Designing a minibinder against a carbohydrate-binding protein

The target, a carbohydrate-binding protein from the Terrabacteria group (possibly one domain of it): MVPTTYEAELGTVNRAIIYKSGKASNGAYVGGIDYSDSYVDFYVDAPAAGTYTMTIRYANGTGENSTHLLGYNGGPWQTVTYPPTEGWGKFATITVPGINLNAGQNIIRLNKGSTGYAELDCISFDF

The starting binder, 63 residues long: DIVAEARRQFAGLTPRQRAAIDEAMLERLENLLELIEASAGNPALQEQYARAFRRYIDPYRRQ

This is the structural model for those sequences.
Amino acid sequence: MVPTTYEAELGTVNRAIIYKSGKASNGAYVGGIDYSDSYVDFYVDAPAAGTYTMTIRYANGTGENSTHLLGYNGGPWQTVTYPPTEGWGKFATITVPGINLNAGQNIIRLNKGSTGYAELDCISFDF
Amino acid sequence: DIVAEARRQFAGLTPRQRAAIDEAMLERLENLLELIEASAGNPALQEQYARAFRRYIDPYRRQ
Repeated sequence: MVPTTYEAELGTVNRAIIYKSGKASNGAYVGGIDYSDSYVDFYVDAPAAGTYTMTIRYANGTGENSTHLLGYNGGPWQTVTYPPTEGWGKFATITVPGINLNAGQNIIRLNKGSTGYAELDCISFDF
Repeated sequence: DIVAEARRQFAGLTPRQRAAIDEAMLERLENLLELIEASAGNPALQEQYARAFRRYIDPYRRQ
């Protein structure tokens, strides 16, 4: 099964920075998620209502865990924790299970968390 | 001037300092220089980019 991928730079990017790199999915990624109102909104079109696992491709060159706040569909904010990667511009993946999506469009926000400066390449779902 | 300062800092890296920066970080620094220049009509955005540039280059400039 081929995962459905949503690029961070093609979402709504607020108070953050789009970087270009041939190493990023689709040639770009989003960093500079540094302010309390810095975020990326992903517009995810689910084929059916259900519980899904989201995969996040990210970079974290801080050497420590970084966090974002995940929010969607009027639900509570969740903390997503990003372990260090090999460096800035060096991507890895994590998974976030239990993502309850509506059929059709969902808006999934990854907002500045309490710690660090993790950067977003893309998210994906196995629909 | 903000553009000139950022470019001077990047150009002023010694060969040893530059060698400490991996390819991905060099690419990022070059991206930021272009963004600082491209945002000259928006001072708040330009400062946002310049702040990011300083964050990433400063550790290497201090070596």

The target's site combines strand residues I17, I18, Y19, K20, Y29 and E119 with loop residues R15, A16, S21, K23, D34, Y35, W88, G89, K90 and Y117. The binder faces it mainly with helices 3 and 4. All structures and binding effects here are computed by a model, not measured. Each trial is compared with the working design, the best so far, which at first is the starting binder.

Trial 1. What happens with E to K at position 27, L to F at 32 and Y to F at 49? Result: Predicted binding is much weaker. The original E27 hydrogen-bonds to target S21, while L32 and Y49 rest against target I17. The variant has no reliable pose, so its contacts are unknown.

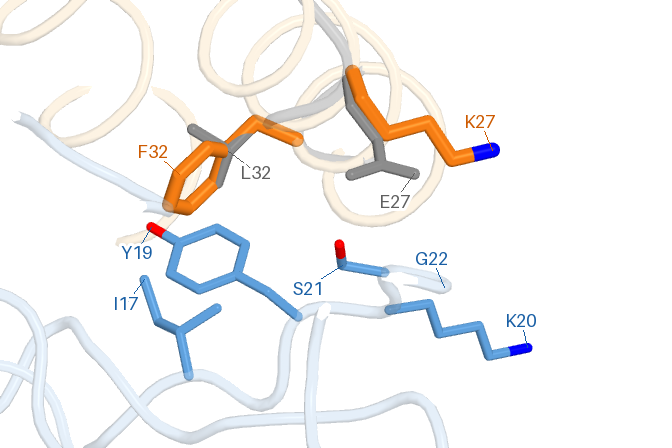
L to F at 32 and E to K at 27, overlaid on the earlier pose near target I17, Y19 and S21, with old side chains gray, new ones orange and target residues blue. Each close-up shows one of several predicted models, with close polar atoms joined by dashes; a bond that most other predictions lack is treated as absent in the text.

Trial 2. How about N to Q at position 31, Y to T at 49 and Y to K at 56? Result: The variant is predicted to bind far more weakly. The model cannot place it with confidence. Losing the rings that lie against target I17 and W88 may matter, but no swap is isolated.

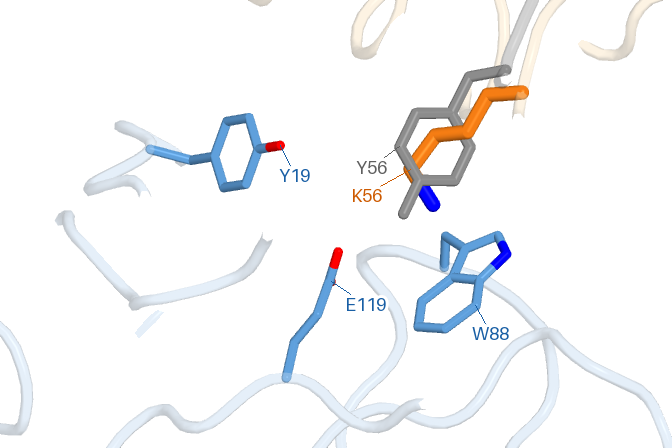
Y to K at 56, with target Y19, W88 and E119.

Trial 3. What does N to Q at position 31 do alone? Result: It is predicted to weaken binding. In helix 3, N31 hydrogen-bonds to the backbone of target K20. Glutamine offers the same amide on a longer arm, but without a dependable pose the cause stays unclear.

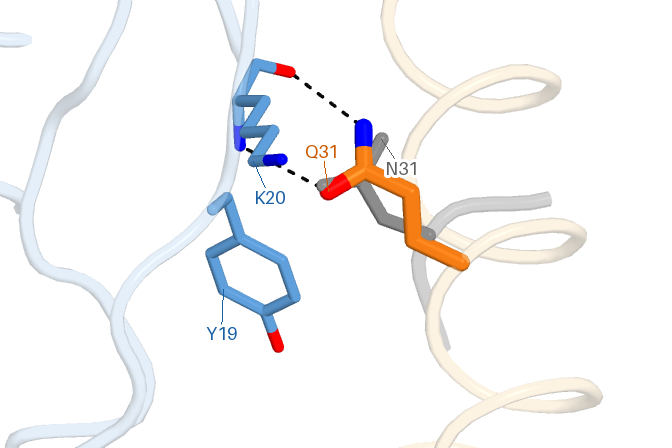
N to Q at 31, with target Y19 and K20.

Trial 4. What follows from A to D at position 24? Result: Predicted binding is stronger, and this becomes the working design. The alanine in helix 3 hardly reaches the target, whereas aspartate forms salt bridges with target K23 and K90. A negative charge between lysines plausibly explains the gain. Binder R51 also picks up a hydrogen bond to target Y35.

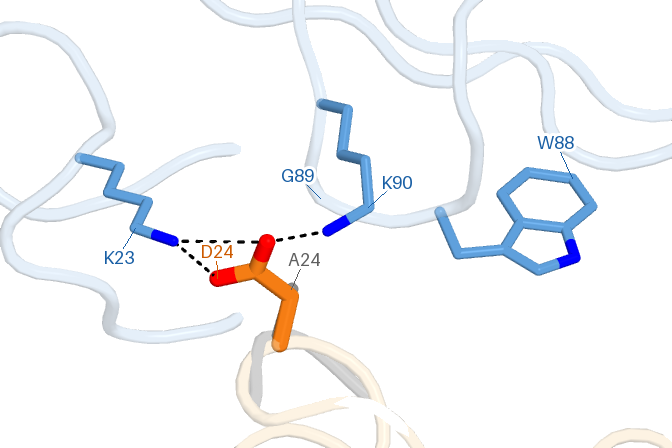
A to D at 24, with target K23, W88, G89 and K90.

Trial 5. What about E to Y at position 27? Result: The variant is much less likely to bind, by the model. A bulky, neutral ring replaces the glutamate that meets target S21. Size or lost charge could be responsible, but the pose is too uncertain to tell.

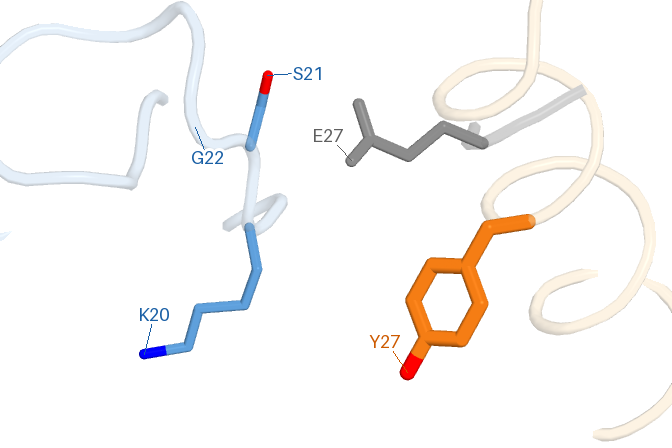
E to Y at 27, with target K20, S21 and G22.

Trial 6. What comes of D to W at position 24, R to K at 28 and N to I at 31? Result: The set is predicted to be harmless but no real help, and is not kept. Tryptophan trades salt bridges for packing against target K23, A24, Y29 and G89. Lysine preserves arginine's bonds to target Y29 and E119 but loses W88. Isoleucine leaves the target K20 backbone and leans on Y19. Gains and losses may cancel.

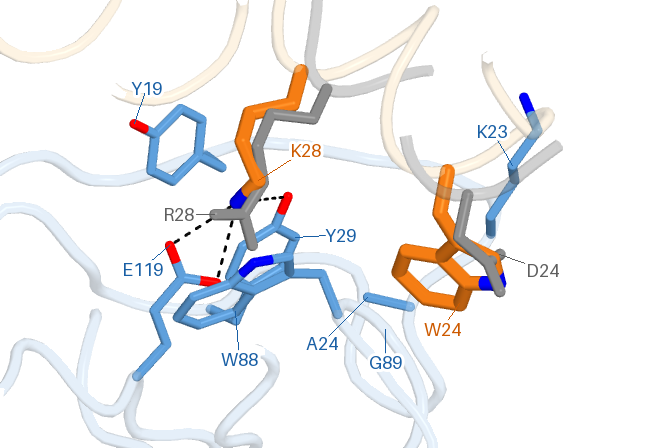
D to W at 24 and R to K at 28, with target Y19, K23, Y29, W88 and E119.

Trial 7. How does helix 4 take Y to K at position 49, R to Y at 51 and A to S at 52? Result: These swaps are predicted to be very harmful. No trustworthy pose emerges. Y49 ordinarily covers target I17 and R51 bonds to target Y35, with A52 only grazing the surface. A charge beside the nonpolar I17 is one possible cause.

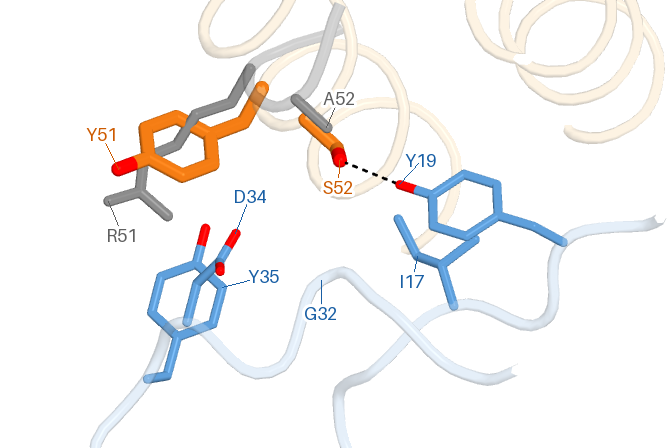
R to Y at 51 and A to S at 52, with target I17, Y19, D34 and Y35.

Trial 8. What is the effect of L to I at position 32? Result: The binder is predicted to bind more weakly. From helix 3, leucine touches both I17 and Y19 of the target, while isoleucine touches only Y19. The two are equal in size, so branching nearer the backbone seems to spoil the fit.

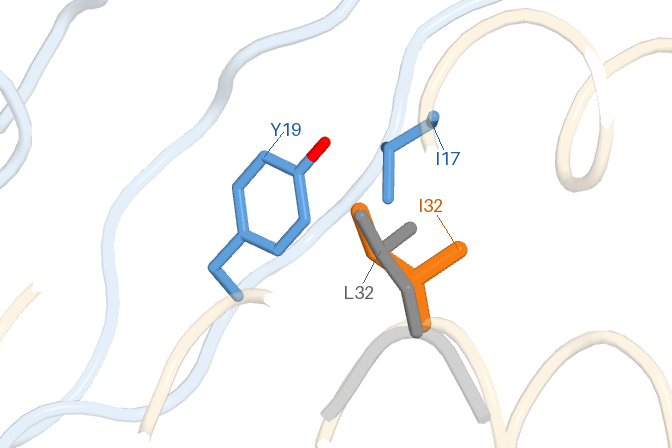
L to I at 32, with target I17 and Y19.

Trial 9. And D to N at position 24? Result: Predicted binding is far weaker. Asparagine hydrogen-bonds to target K23 and the W88 backbone, but the salt bridges vanish, as does the one from binder D22 to target K90. With shape nearly unchanged, charge appears to be what counts for a side chain this small. The tryptophan in trial 6 may have compensated through packing.

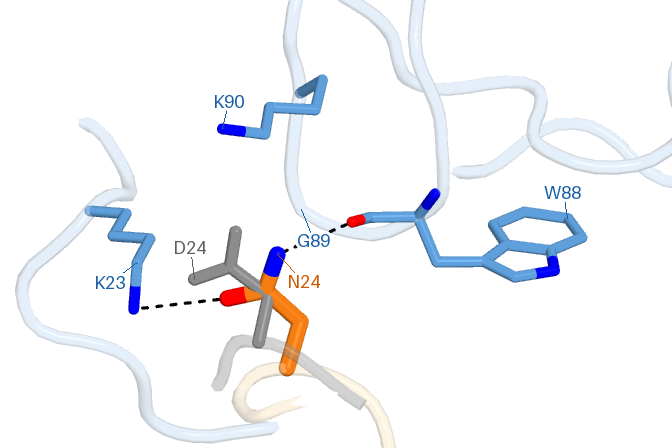
D to N at 24, with target K23, W88, G89 and K90.

Trial 10. What do E to Q at position 27, R to E at 28 and A to L at 52 bring? Result: They are predicted to weaken binding greatly. The model settles on no clear pose. R28 normally pairs with target E119, so an acid there could be repelled, though the other swaps may contribute.

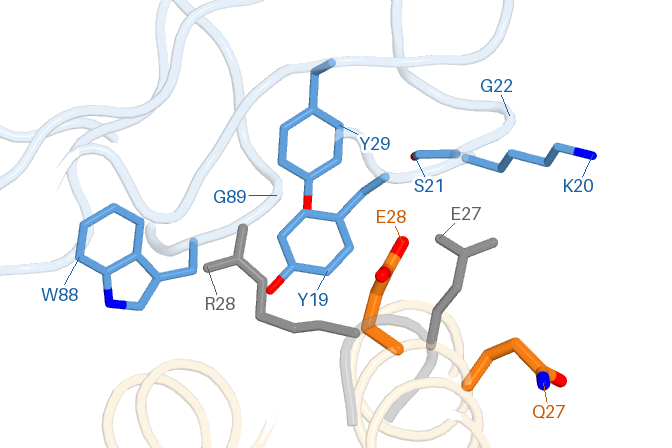
R to E at 28 and E to Q at 27, with target Y19, S21, Y29 and W88.

Trial 11. What of R to Y at position 28, L to F at 35 and Y to K at 56? Result: By the model, binding is far less likely. Tyrosine cannot make R28's salt bridge, and lysine lacks the ring that Y56 sets against target W88 and Y117. Either could matter, but the variant's placement is unresolved.

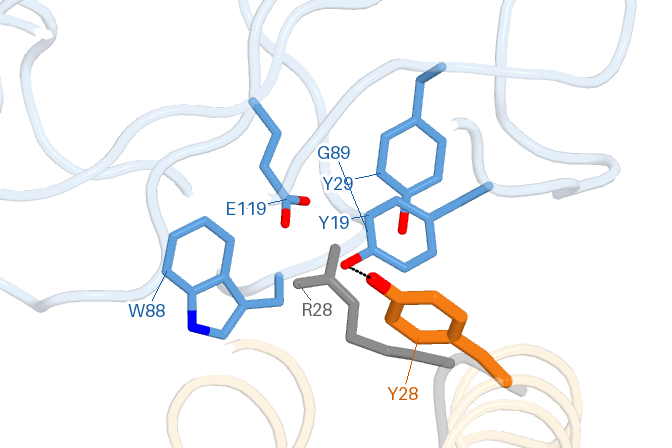
R to Y at 28, with target Y19, Y29, W88 and E119.

Trial 12. What does Q to M at position 48 do? Result: The binder is predicted to bind more tightly, and the swap joins the working design. The glutamine in helix 4 only brushes the target. Methionine settles against target R15, A16 and Y35, its flexible, nonpolar chain probably burying more surface.

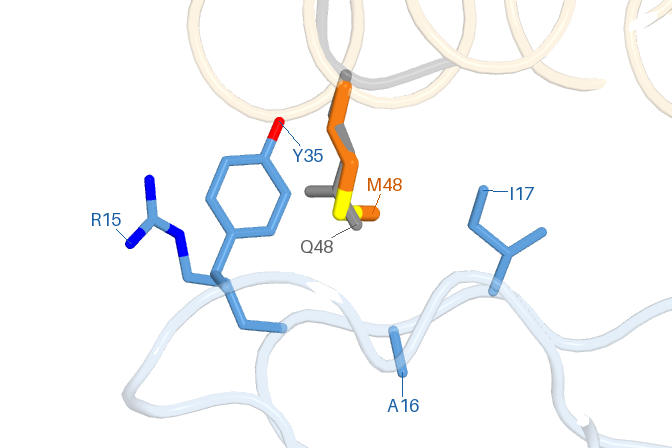
Q to M at 48, with target R15, A16, I17 and Y35.

Trial 13. What happens with R to H at position 51? Result: This swap is predicted to be harmful. Arginine forms a salt bridge with target D34 and lies against target Y35. Histidine, shorter and mostly uncharged, scarcely reaches either, and binder M48 also loses touch with that tyrosine. Reach and charge both seem useful here.

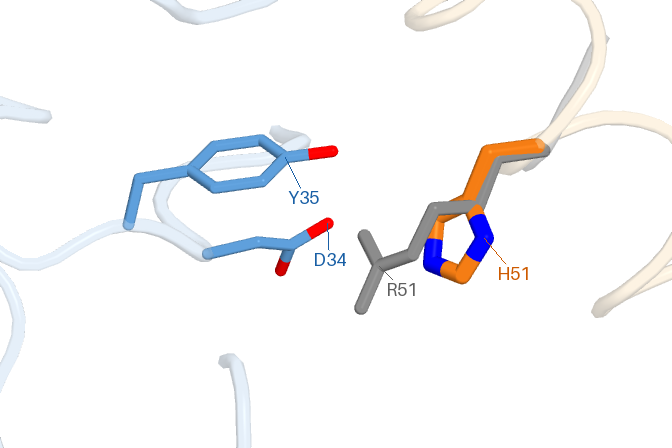
R to H at 51, with target D34 and Y35.

Trial 14. How about D to E at position 22, N to D at 31 and L to N at 35? Result: Predicted binding is much weaker. In its loop, E22 pairs with target K23 as well as K90, but binder D24 loses K90 and E27 loses S21. Neither D31 nor N35 holds a lasting contact. Aspartate lacks asparagine's hydrogen-bond donor, which may explain the lost bond to the target K20 backbone.

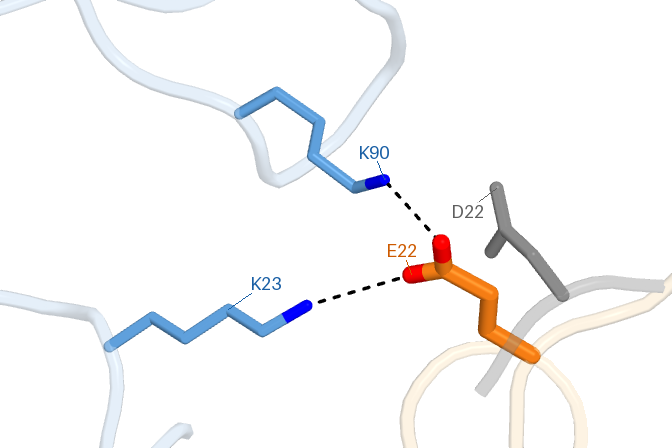
D to E at 22, with target K23 and K90.

Trial 15. What follows from E to N at position 27, R to L at 28 and A to H at 52? Result: The variant is predicted to bind far more weakly. The binder shifts, and H52 gains hydrogen bonds to target Y19 and D34. However, N27 loses target S21, and L28 keeps Y19 but gives up Y29, W88 and E119. The new bonds apparently cannot repay the losses.

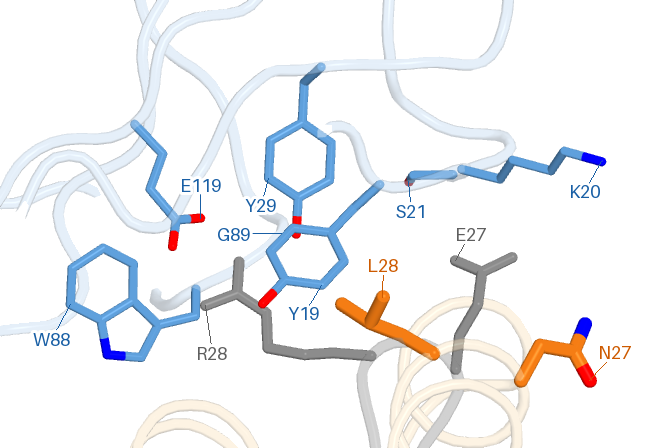
R to L at 28 and E to N at 27, with target Y19, S21, Y29, W88 and E119.

Trial 16. What about E to T at position 27, L to F at 32 and Y to L at 49? Result: The model finds binding much less likely. As in trial 1, the residues facing target S21 and I17 change together, and no convincing pose remains to show which swap is responsible.

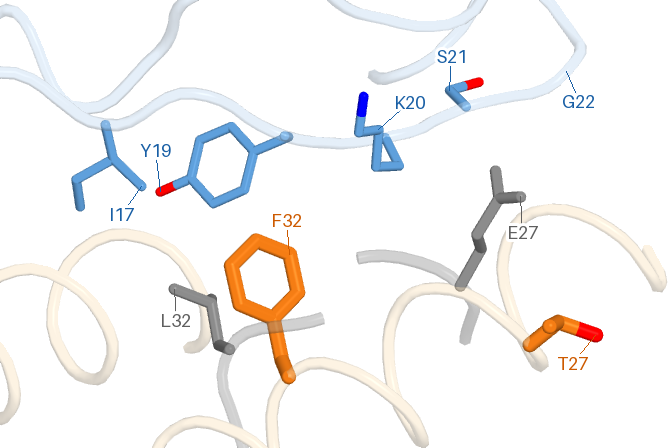
L to F at 32 and E to T at 27, with target I17, Y19 and S21.

Trial 17. What comes of N to Q at position 31, L to Y at 35 and Y to H at 56? Result: Together they are predicted to strengthen binding, and all enter the working design. Where leucine barely reaches, binder Y35 rests on target I17 and hydrogen-bonds to the I18 backbone. Q31 retains the bond to the target K20 backbone, and H56 keeps target W88 but loses Y117. Binder E27 lets go of S21. The new tyrosine is a plausible but unproven source of the gain. Q31 was unfavorable alone in trial 3, so context seems to matter.

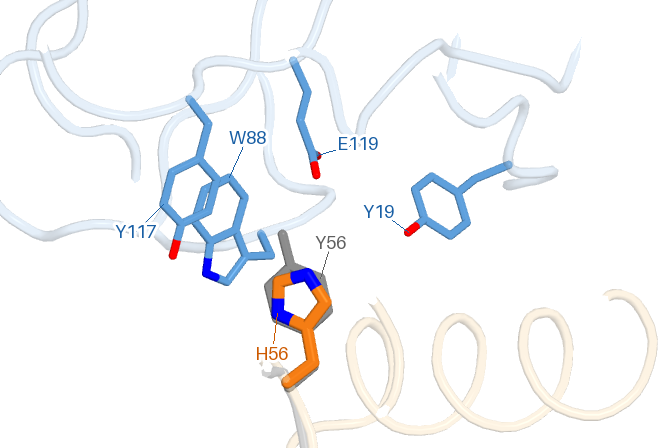
Y to H at 56, with target Y19, W88, Y117 and E119.

Trial 18. What do D to S at position 1, A to R at 4 and E to L at 30 do? Result: Predicted binding is stronger, and the swaps are kept. These positions, at the N terminus and in helices 1 and 3, make no stable target contact before or after, so contacts do not explain the gain.

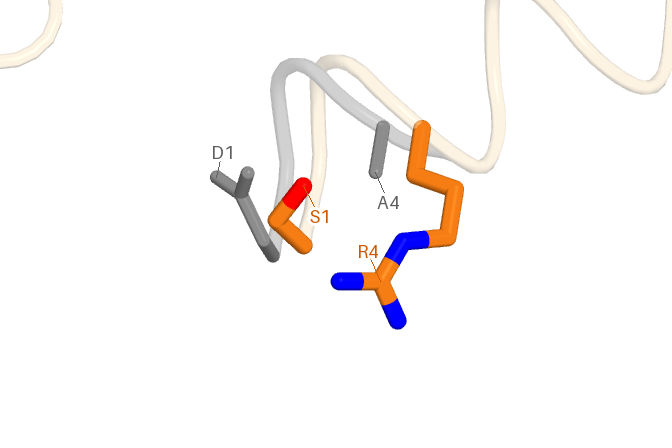
D to S at 1 and A to R at 4, with no target residue near enough to draw.

The best design carries the swaps from trials 4, 12, 17 and 18. It has a confidently modelled interface and is predicted to bind far more tightly than the start.

Its sequence: SIVREARRQFAGLTPRQRAAIDEDMLERLLQLLEYIEASAGNPALQEMYARAFRRHIDPYRRQ

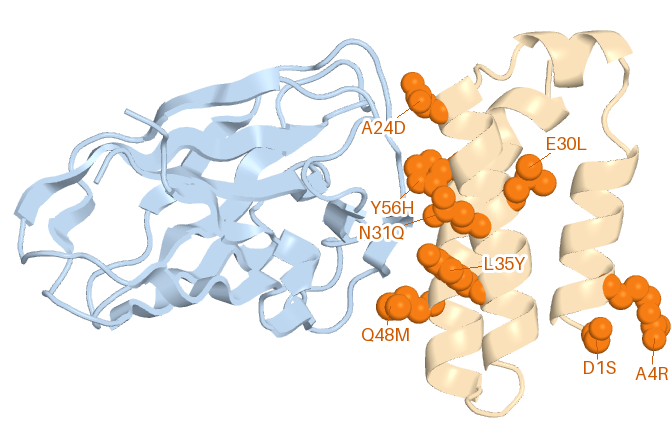
The final complex, with the target pale blue, the binder pale orange and side chains that differ from the start as orange spheres.

What does this target want? The predictions favor acids at binder positions 22 and 24, facing the target's K90 and K23, and long positive side chains at 28, 51 and 55, facing its E119 and D34. They favor nonpolar or aromatic cover from binder L32, Y35, M48 and Y49 around target I17, and from M25 and a ring at 56 against target W88. An amide at 31 holds the target K20 backbone. Several of these preferences rest only on modelled contacts or grouped swaps.

The single swaps to avoid, by the model, are asparagine at 24, tyrosine at 27, isoleucine at 32, histidine at 51 and glutamine at 31 without its companion swaps. Every variant that replaces E27, or removes the positive charge at 28, is predicted to bind far more weakly, so the predictions favor preserving both.